# Mutating a nanobody against the regulator AlpA

A surface that mixes charged and nonpolar groups poses a double problem: a binder must cover the nonpolar parts while compensating any charge it strips of water. The site examined here, on the predicted DNA-binding transcriptional regulator AlpA from Nitrosomonadales, set a lysine-bearing loop beside a helix carrying aspartates and a tryptophan. All structures and effects on binding came from computation, and none from measurement.

Target sequence: MQLNIQTRTTTFLRLPKVREIAGGVASSTIWGWVKAGKFPKPIKLSENCTAWKAADVEAWAQDRIAASQDAEV

Starting nanobody: EVQLLESGGGLVQPGGSLRLSCAASGRTSSIDAMGWFRQAPGKGREFVATINWGDGNTYYGDSVKGRFTISRDNSKNTAYLQMNSLRAEDTAVYYCAAAERLIYPGGNASRYDYWGQGTQVTVSS

Modelled complex:
């Protein structure tokens, strides 16, 4: 219930914010993960504008958290 | 609703090969991807391979890359996993899985919507 009205609409994240969410990794790391199928693929908002759906990046983050908890058990 | 029917498991010697099949039925037009996970005794489920149903792109877990090949036959709504150069550590129950929208193929089983019953693969000399 902490979500605001913005979370009911699609929010797009550009690469700098995606890198920040992923812990500050290099751009090449994000693209390598995408190519390997380990990170959500972005979408093109226009010919020169590539972004990720915030919900997809959040889902990936939650999967990373869950995987860390399972490995420590 | 989608149903998955697996086949092809069994006992094989190290270095041998097996081919798994997974046939989808029901609302198969809703499937975005099909793949396999495996679970060895006492372990969690491990990602093995996934094929994107629309464009045919394939993705593999690090432990099987180069040895396993996933493919599909759209005319039968069936995915195949060719497993070559099998090793004892490949011994597991292999589960077919399908997803309606797969945001990324690797890693997390919770992103797959439909599951088969599992088929045992045993690699033993």
């Amino acid at each position: 219930m902490q979500l605001n009205i913005q979370t009911r609409t699609t929010t797009f994240l550009r690469l700098p914010k995606v890198r920040e969410i992923a812990g500050g990794v290099a751009s090449s790391t994000i693209w390598g993960w995408v190519k390997a199928g380990k990170f959500p693929k972005p979408i093109k908002l226009s010919e020169n504008c590539t972004a990720w759906k915030a919900a997809d990046v959040e889902a990936w983050a939650q999967d990373r958290i869950a995987a860390s908890q399972d490995a420590e058990v | 609703e989608v149903q998955l029917l697996e086949s092809g498991g069994g006992l094989v010697q190290p270095g041998g090969s097996l081919r798994l099949s997974c046939a989808a039925s029901g609302r198969t037009s809703s499937i975005d991807a099909m793949g396999w996970f495996r679970q060895a005794p006492g372990k969690g489920r491990e990602f093995v391979a996934t094929i994107n149903w629309g464009d045919g792109n394939t993705y593999y877990g690090d432990s099987v890359k180069g040895r396993f090949t996933i493919s599909r036959d759209n005319s039968k709504n069936t995915a195949y996993l060719q497993m070559n150069s099998l090793r004892a550590e490949d011994t597991a129950v292999y589960y077919c899985a399908a997803a309606e929208r797969l945001i990324y193929p690797g890693g997390n089983a919770s992103r797959y919507d439909y599951w088969g019953q599992g088929t045992q693969v045993t690699v033993s000399s």

Numbering ran sequentially along each chain, without an antibody scheme. Residues belong to the binder unless assigned to the target.

Initially, CDR3 supplied most of the interface. Y104 lay across target K38, F39, P40 and W60 and hydrogen-bonded to target D63, while R101 and R111 formed salt bridges with target D56 and D63, respectively. Each mutant was built from and compared with the baseline, the best design up to that point, and its mutations were carried forward only where stated.

## I103→L + R111→N

Once I103→L + R111→N entered CDR3, predicted affinity was lower. I103 had rested against target D56, and R111 had engaged target A59 and D63. Leucine moved the side-chain branch, and the shorter, neutral asparagine could not form a salt bridge. Either might explain why the mutant could not be docked reliably.

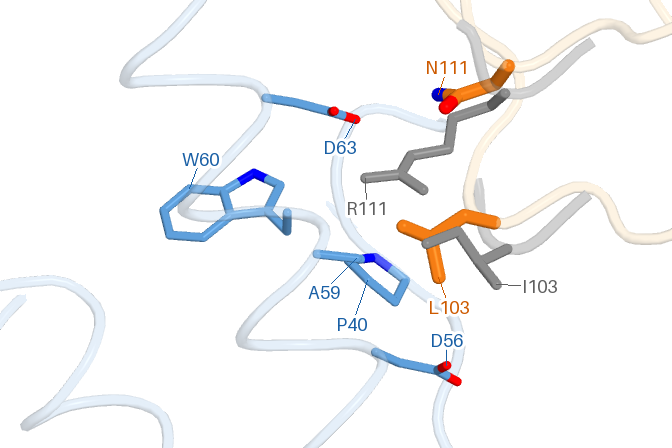
I103→L + R111→N near target D56, A59 and D63, with old side chains in gray, new ones in orange and target residues in blue. Throughout, dashed lines are the polar contacts of just the one model drawn; the discussion ignores those that don't recur across predictions.

## N108→G + S110→A

Probably, N108→G + S110→A in CDR3 left the binder holding the target more tightly, as modelled. N108 had hydrogen-bonded to target D63, which S110 only grazed, and neither replacement kept a stable contact. The contacts therefore did not explain the gain, although glycine may have eased the loop's conformation. This mutant became the baseline.

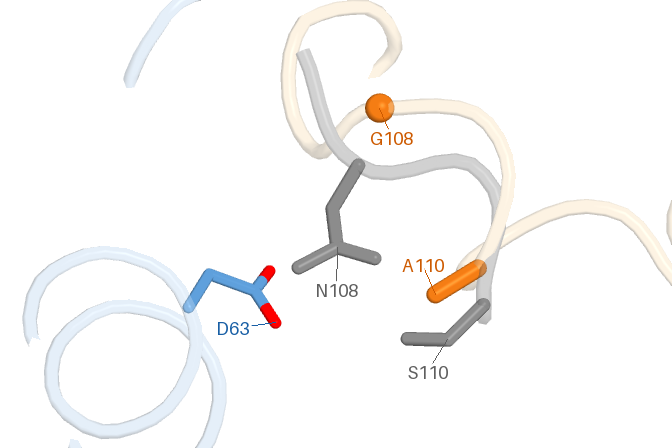
N108→G + S110→A beside target D63.

## D55→Q + Y59→S

Given D55→Q + Y59→S in CDR2, the mutant was expected to fall far short of the baseline. In that baseline, D55 paired with target K41 and Y59 leaned on target G37. Removing both the charge and the aromatic ring may have left CDR2 without a foothold, and no dependable complex emerged.

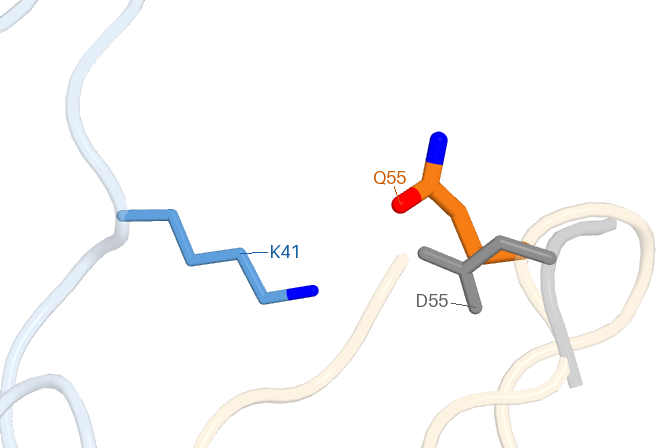
D55→Q near target K41, with the mutant laid onto the earlier pose.

## Y104→D + G107→H

With Y104→D + G107→H in CDR3, predicted binding fell sharply. Aspartate replaced the ring spanning target G37 to P40 and W60, bringing a like charge toward target D63. Histidine added bulk where glycine had just brushed that same residue. Both changes plausibly contributed to the uncertain placement of the binder.

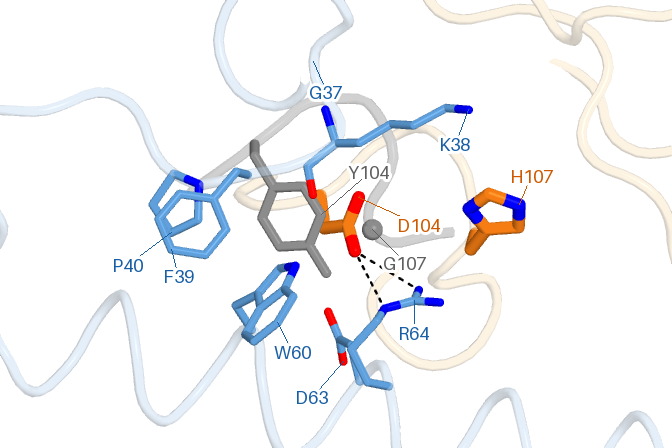
Y104→D + G107→H among target G37 to P40, W60 and D63.

## I103→V + P105→S

When I103→V + P105→S was made in CDR3, modelled recognition improved. Valine preserved isoleucine's contacts with target P40 and D56. Serine stayed against target G37 and added a backbone-to-backbone hydrogen bond, consistent with its having the amide hydrogen that proline lacks. Elsewhere, the G108 backbone bonded to target D63, and R111 settled against target A59. Although neither mutation could be credited alone, both passed into the new baseline.

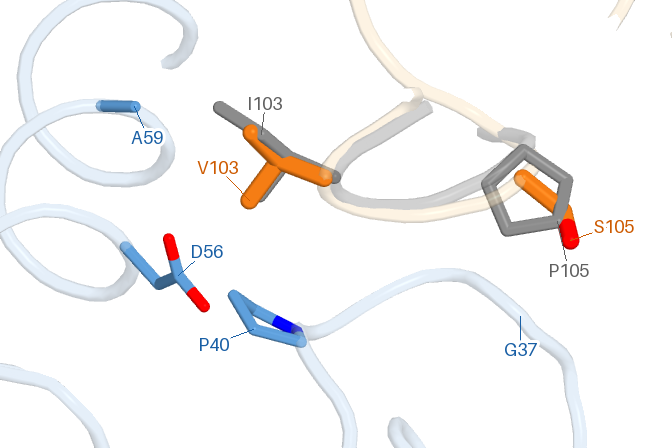
I103→V + P105→S beside target G37, P40 and D56.

## Y104→R + S105→G

Once CDR3 carried Y104→R + S105→G, computed affinity was much lower, and the binder had no well-defined position. Arginine put a flexible cation where tyrosine had met target P40, W60 and the positively charged K38. Glycine could in principle still bond to target G37, but may have loosened the loop.

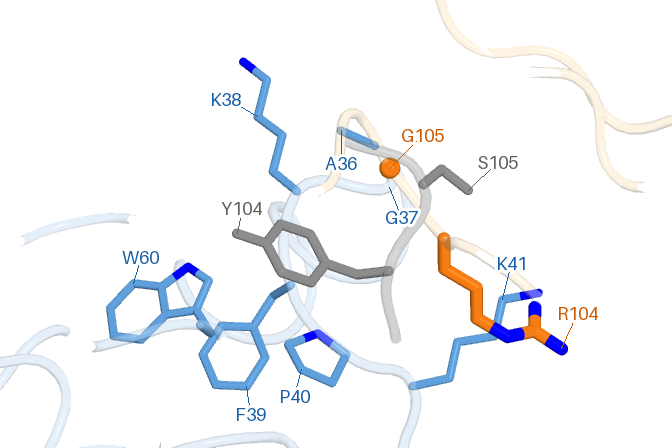
Y104→R + S105→G near target G37 to P40 and W60, overlaid on the earlier pose.

## R101→E + V103→Y

The CDR3 pair R101→E + V103→Y probably left a far weaker binder, according to the prediction. Glutamate removed the like-charge proximity of R101 to target K53, but exchanged a salt bridge with target D56 for likely repulsion. Tyrosine may also have crowded valine's place by target P40. No credible binding mode remained.

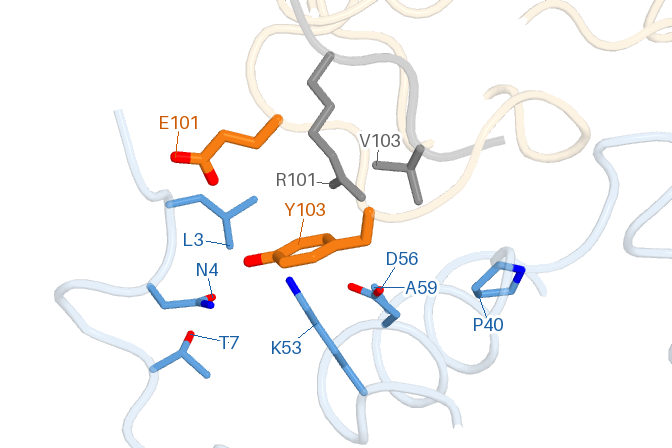
R101→E + V103→Y near target P40, K53 and D56.

## Y59→M + V103→Q

Given Y59→M in CDR2 and V103→Q in CDR3, binding was expected to lag far behind the baseline. Methionine offered no flat face to target G37, and glutamine brought a longer, polar group to target P40 and D56. Poorer shape matching may be why the docking was unresolved.

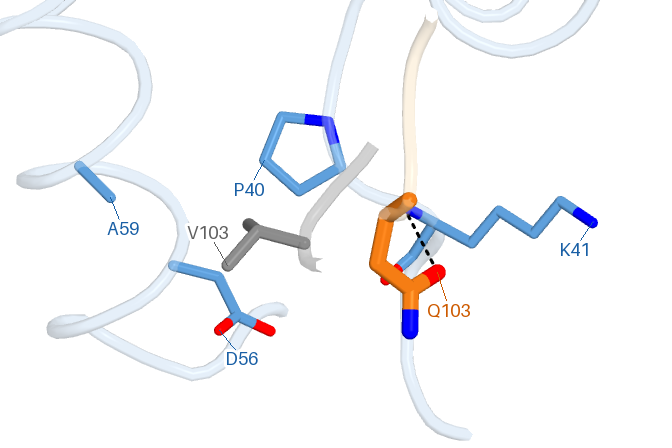
V103→Q beside target P40 and D56.

## Y104→S + G108→T

With Y104→S + G108→T in CDR3, modelled binding dropped steeply. Serine retained a hydroxyl but was presumably too short to reach target D63 or cover target W60 as tyrosine had. Threonine may have restricted the backbone through which G108 bonded to target D63. The new arrangement could not be established.

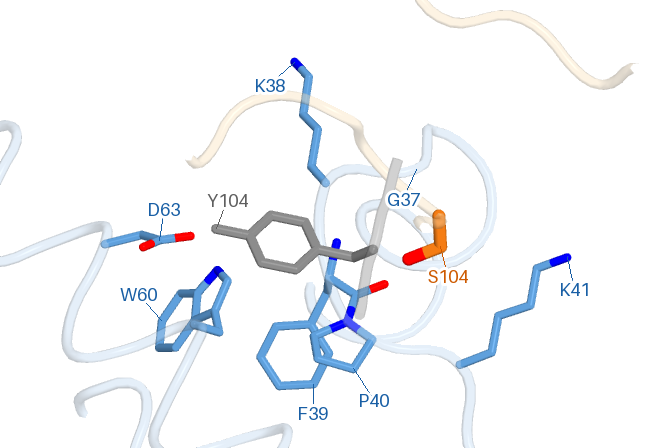
Y104→S near target P40, W60 and D63, overlaid on the earlier pose.

## Y104→F + S105→D

When Y104→F + S105→D was introduced into CDR3, predicted recognition deteriorated severely, with no trustworthy complex. Phenylalanine kept the ring but lacked the hydroxyl suited to bonding with target D63. Aspartate placed a charge where serine had lain against target G37, so the cost of losing the hydroxyl was not isolated.

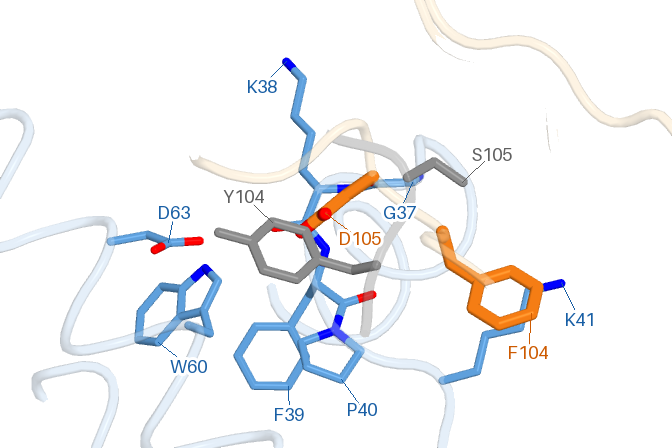
Y104→F + S105→D near target G37, W60 and D63, overlaid on the earlier pose.

## V103→R + S105→N

Once V103→R + S105→N was in CDR3, expected affinity was far lower. Arginine might have paired with target D56, yet no reliable placement supported this. Both replacements were larger than the residues that had fitted against target P40 and G37, making crowding a possible cause.

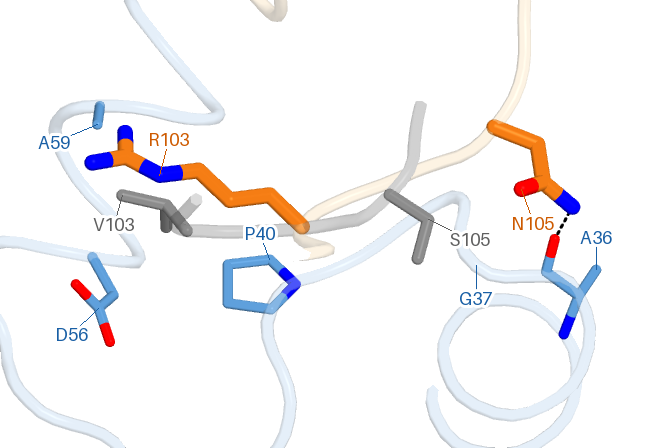
V103→R + S105→N near target G37, P40 and D56.

## V103→I + Y104→L

In all likelihood, V103→I + Y104→L in CDR3 left modelled binding much weaker. Isoleucine had already been accommodated by target P40 and D56 in earlier baselines, so suspicion fell on leucine for the indeterminate docking. It was hydrophobic, but had neither a ring for target W60 nor a hydroxyl for target D63.

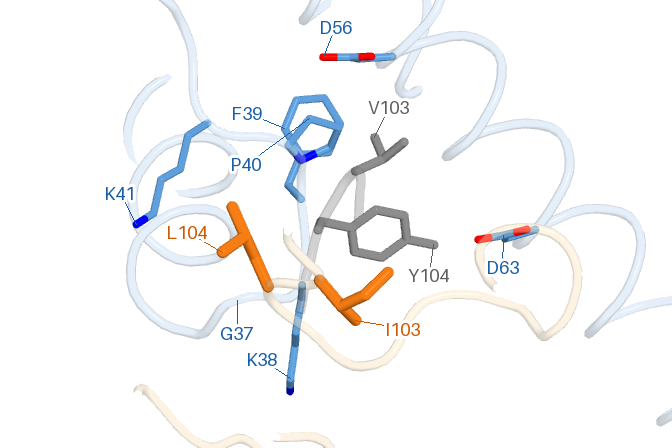
V103→I + Y104→L near target P40, D56 and D63, overlaid on the earlier pose.

## V103→T + R111→K

Given V103→T + R111→K in CDR3, the mutant was predicted to trail the baseline by a wide margin. Threonine kept valine's shape but added polarity beside target P40. Lysine kept the charge but lacked arginine's planar guanidinium, which suits a carboxylate such as target D63. Even these conservative changes left the complex ill-defined.

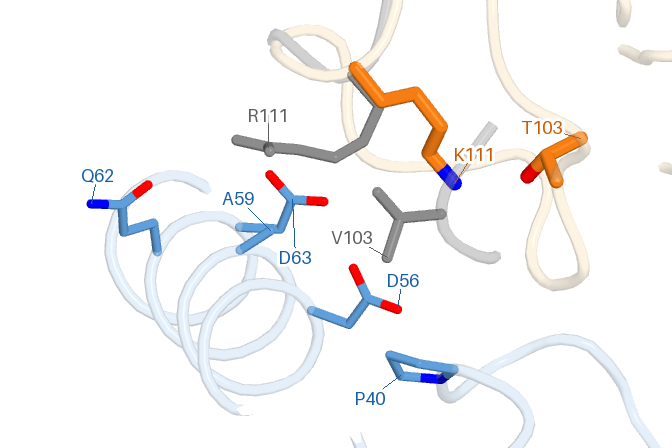
V103→T + R111→K near target P40, D56 and D63, overlaid on the earlier pose.

## Y59→L + V103→Y

With Y59→L in CDR2 and V103→Y in CDR3, computed binding declined greatly. An aromatic ring was withdrawn from target G37, and another was inserted where valine had met target P40 and D56. The binder's position became uncertain, perhaps through lost contact at one spot and excess bulk at the other.

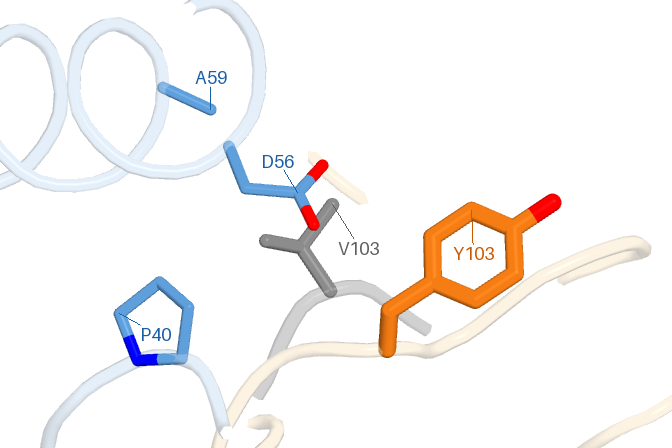
V103→Y near target P40 and D56, overlaid on the earlier pose.

## S105→T + R111→W

When CDR3 received S105→T + R111→W, predicted recognition worsened drastically. Threonine added a methyl group at the close approach to target G37. Tryptophan could conceivably have covered target A59, but could not replace the salt bridge to target D63. No convincing complex was available to distinguish these effects.

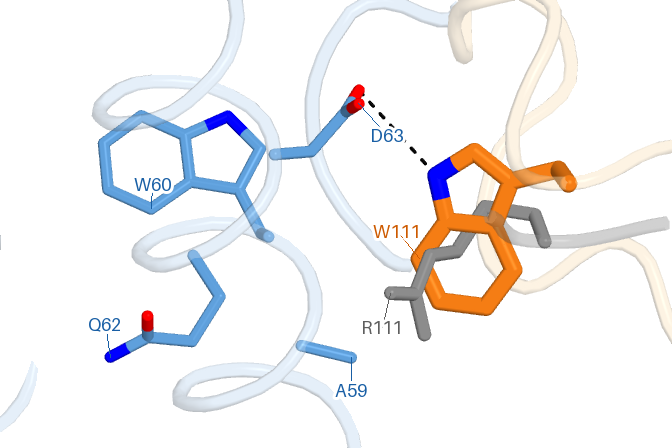
R111→W near target A59 and D63.

## Y59→L + R111→H

Once Y59→L in CDR2 was joined by R111→H in CDR3, modelled affinity was much reduced, and the orientation was unsettled. Leucine again replaced the ring against target G37. Histidine, shorter than arginine and mostly neutral, was probably a poor partner for target D63.

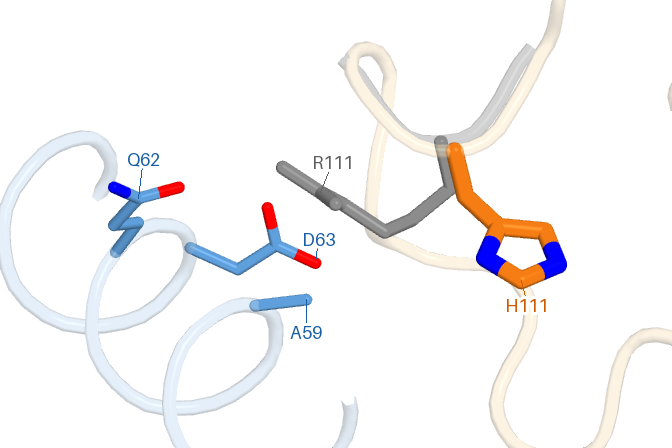
R111→H near target A59 and D63, overlaid on the earlier pose.

## Y104→H + G106→E

Y104→H + G106→E in CDR3 probably left the binder much less tightly attached in the model. Histidine offered a smaller, more polar ring to target P40 and W60. Glutamate added a charged side chain where the G106 backbone had bonded to that of target G37, possibly obstructing the approach. The binder could not be positioned with any certainty.

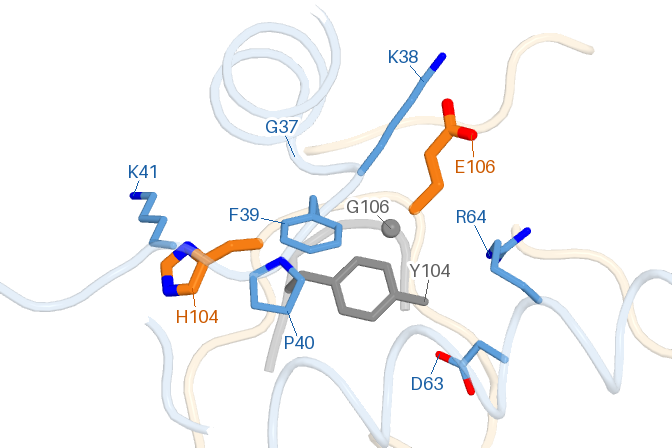
Y104→H + G106→E near target G37 to P40 and D63, overlaid on the earlier pose.

## M34→T + N57→D

Given M34→T in CDR1 and N57→D in CDR2, the mutant was expected to bind far less well than the baseline. Neither original residue had a lasting target contact, nor did T34. D57 and D55 gained salt bridges to target K41, and Y59 a hydrogen bond to it. However, the G108 hydrogen bond and R111 packing at target D63 were lost. Those losses may have outweighed the gains, or threonine may have disturbed the nanobody core, where this methionine usually lies.

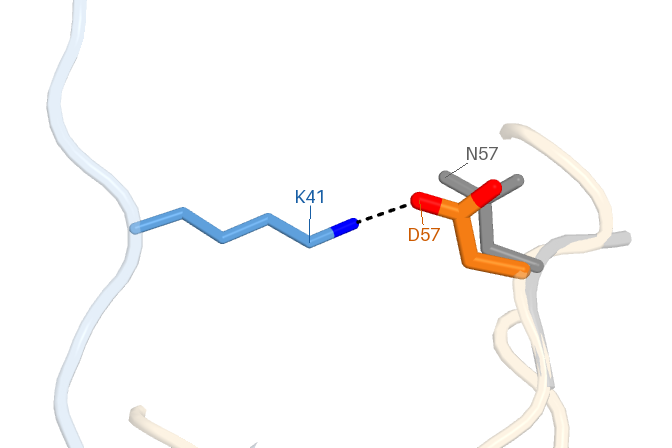
N57→D beside target K41, with the old binder laid onto the new pose.

## Y104→F + R111→H

With Y104→F + R111→H in CDR3, predicted binding fell heavily, and the binder adopted a different pose. F104 retained tyrosine's packing partners and added target A59, but now bonded to target D63 through its backbone. H111 touched target Q62 and D63 and hydrogen-bonded to the latter's backbone, while the salt bridge disappeared. Packing and backbone bonds apparently did not compensate for the original side-chain interactions.

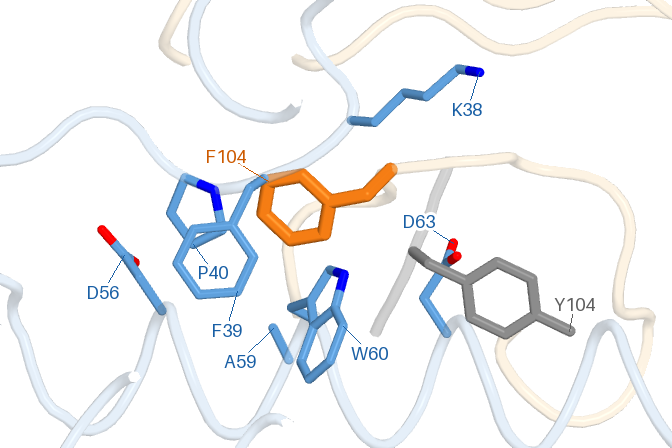
Y104→F near target P40, W60 and D63, with the old binder laid onto the new pose.

## What the predictions favored

The best design combined I103→V + P105→S + N108→G + S110→A. It was predicted to bind far better than the starting nanobody, although its interface was modelled with only moderate confidence.

Final sequence: EVQLLESGGGLVQPGGSLRLSCAASGRTSSIDAMGWFRQAPGKGREFVATINWGDGNTYYGDSVKGRFTISRDNSKNTAYLQMNSLRAEDTAVYYCAAAERLVYSGGGAARYDYWGQGTQVTVSS

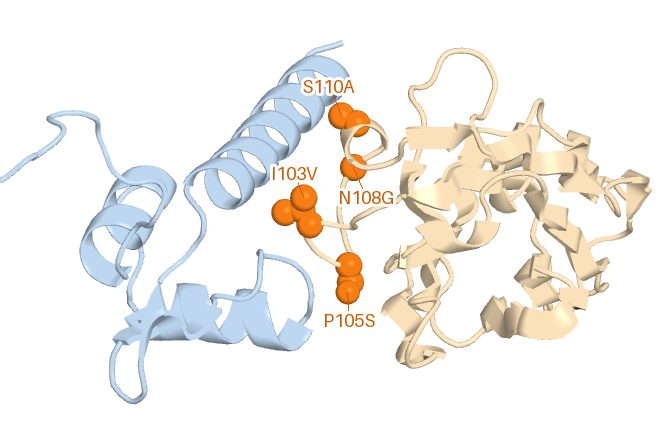
The final complex, with the target in pale blue, the binder in pale orange and side chains differing from the start as orange spheres.

Because mutations always came in pairs, individual preferences remained inferences. The predictions favored tyrosine at 104, whose ring covered target K38 to P40 and W60 while the residue also hydrogen-bonded to target D63. They favored arginines at 101 and 111 for target D56 and D63, and a compact, nonpolar valine at 103 against target P40. Around target G37, they favored tyrosine at 59, with serine at 105 and glycine at 106 making backbone hydrogen bonds. Glycine at 108, paired with alanine at 110, accompanied a backbone approach to target D63.

The changes to avoid, on these predictions, were replacing Y104 or R111 even conservatively, removing the ring at 59, placing bulky or polar groups at 103, enlarging residues 105 to 108, and introducing acids beside the target's aspartates. Extra salt bridges to target K41 were not favored when contacts with target D63 were lost alongside them.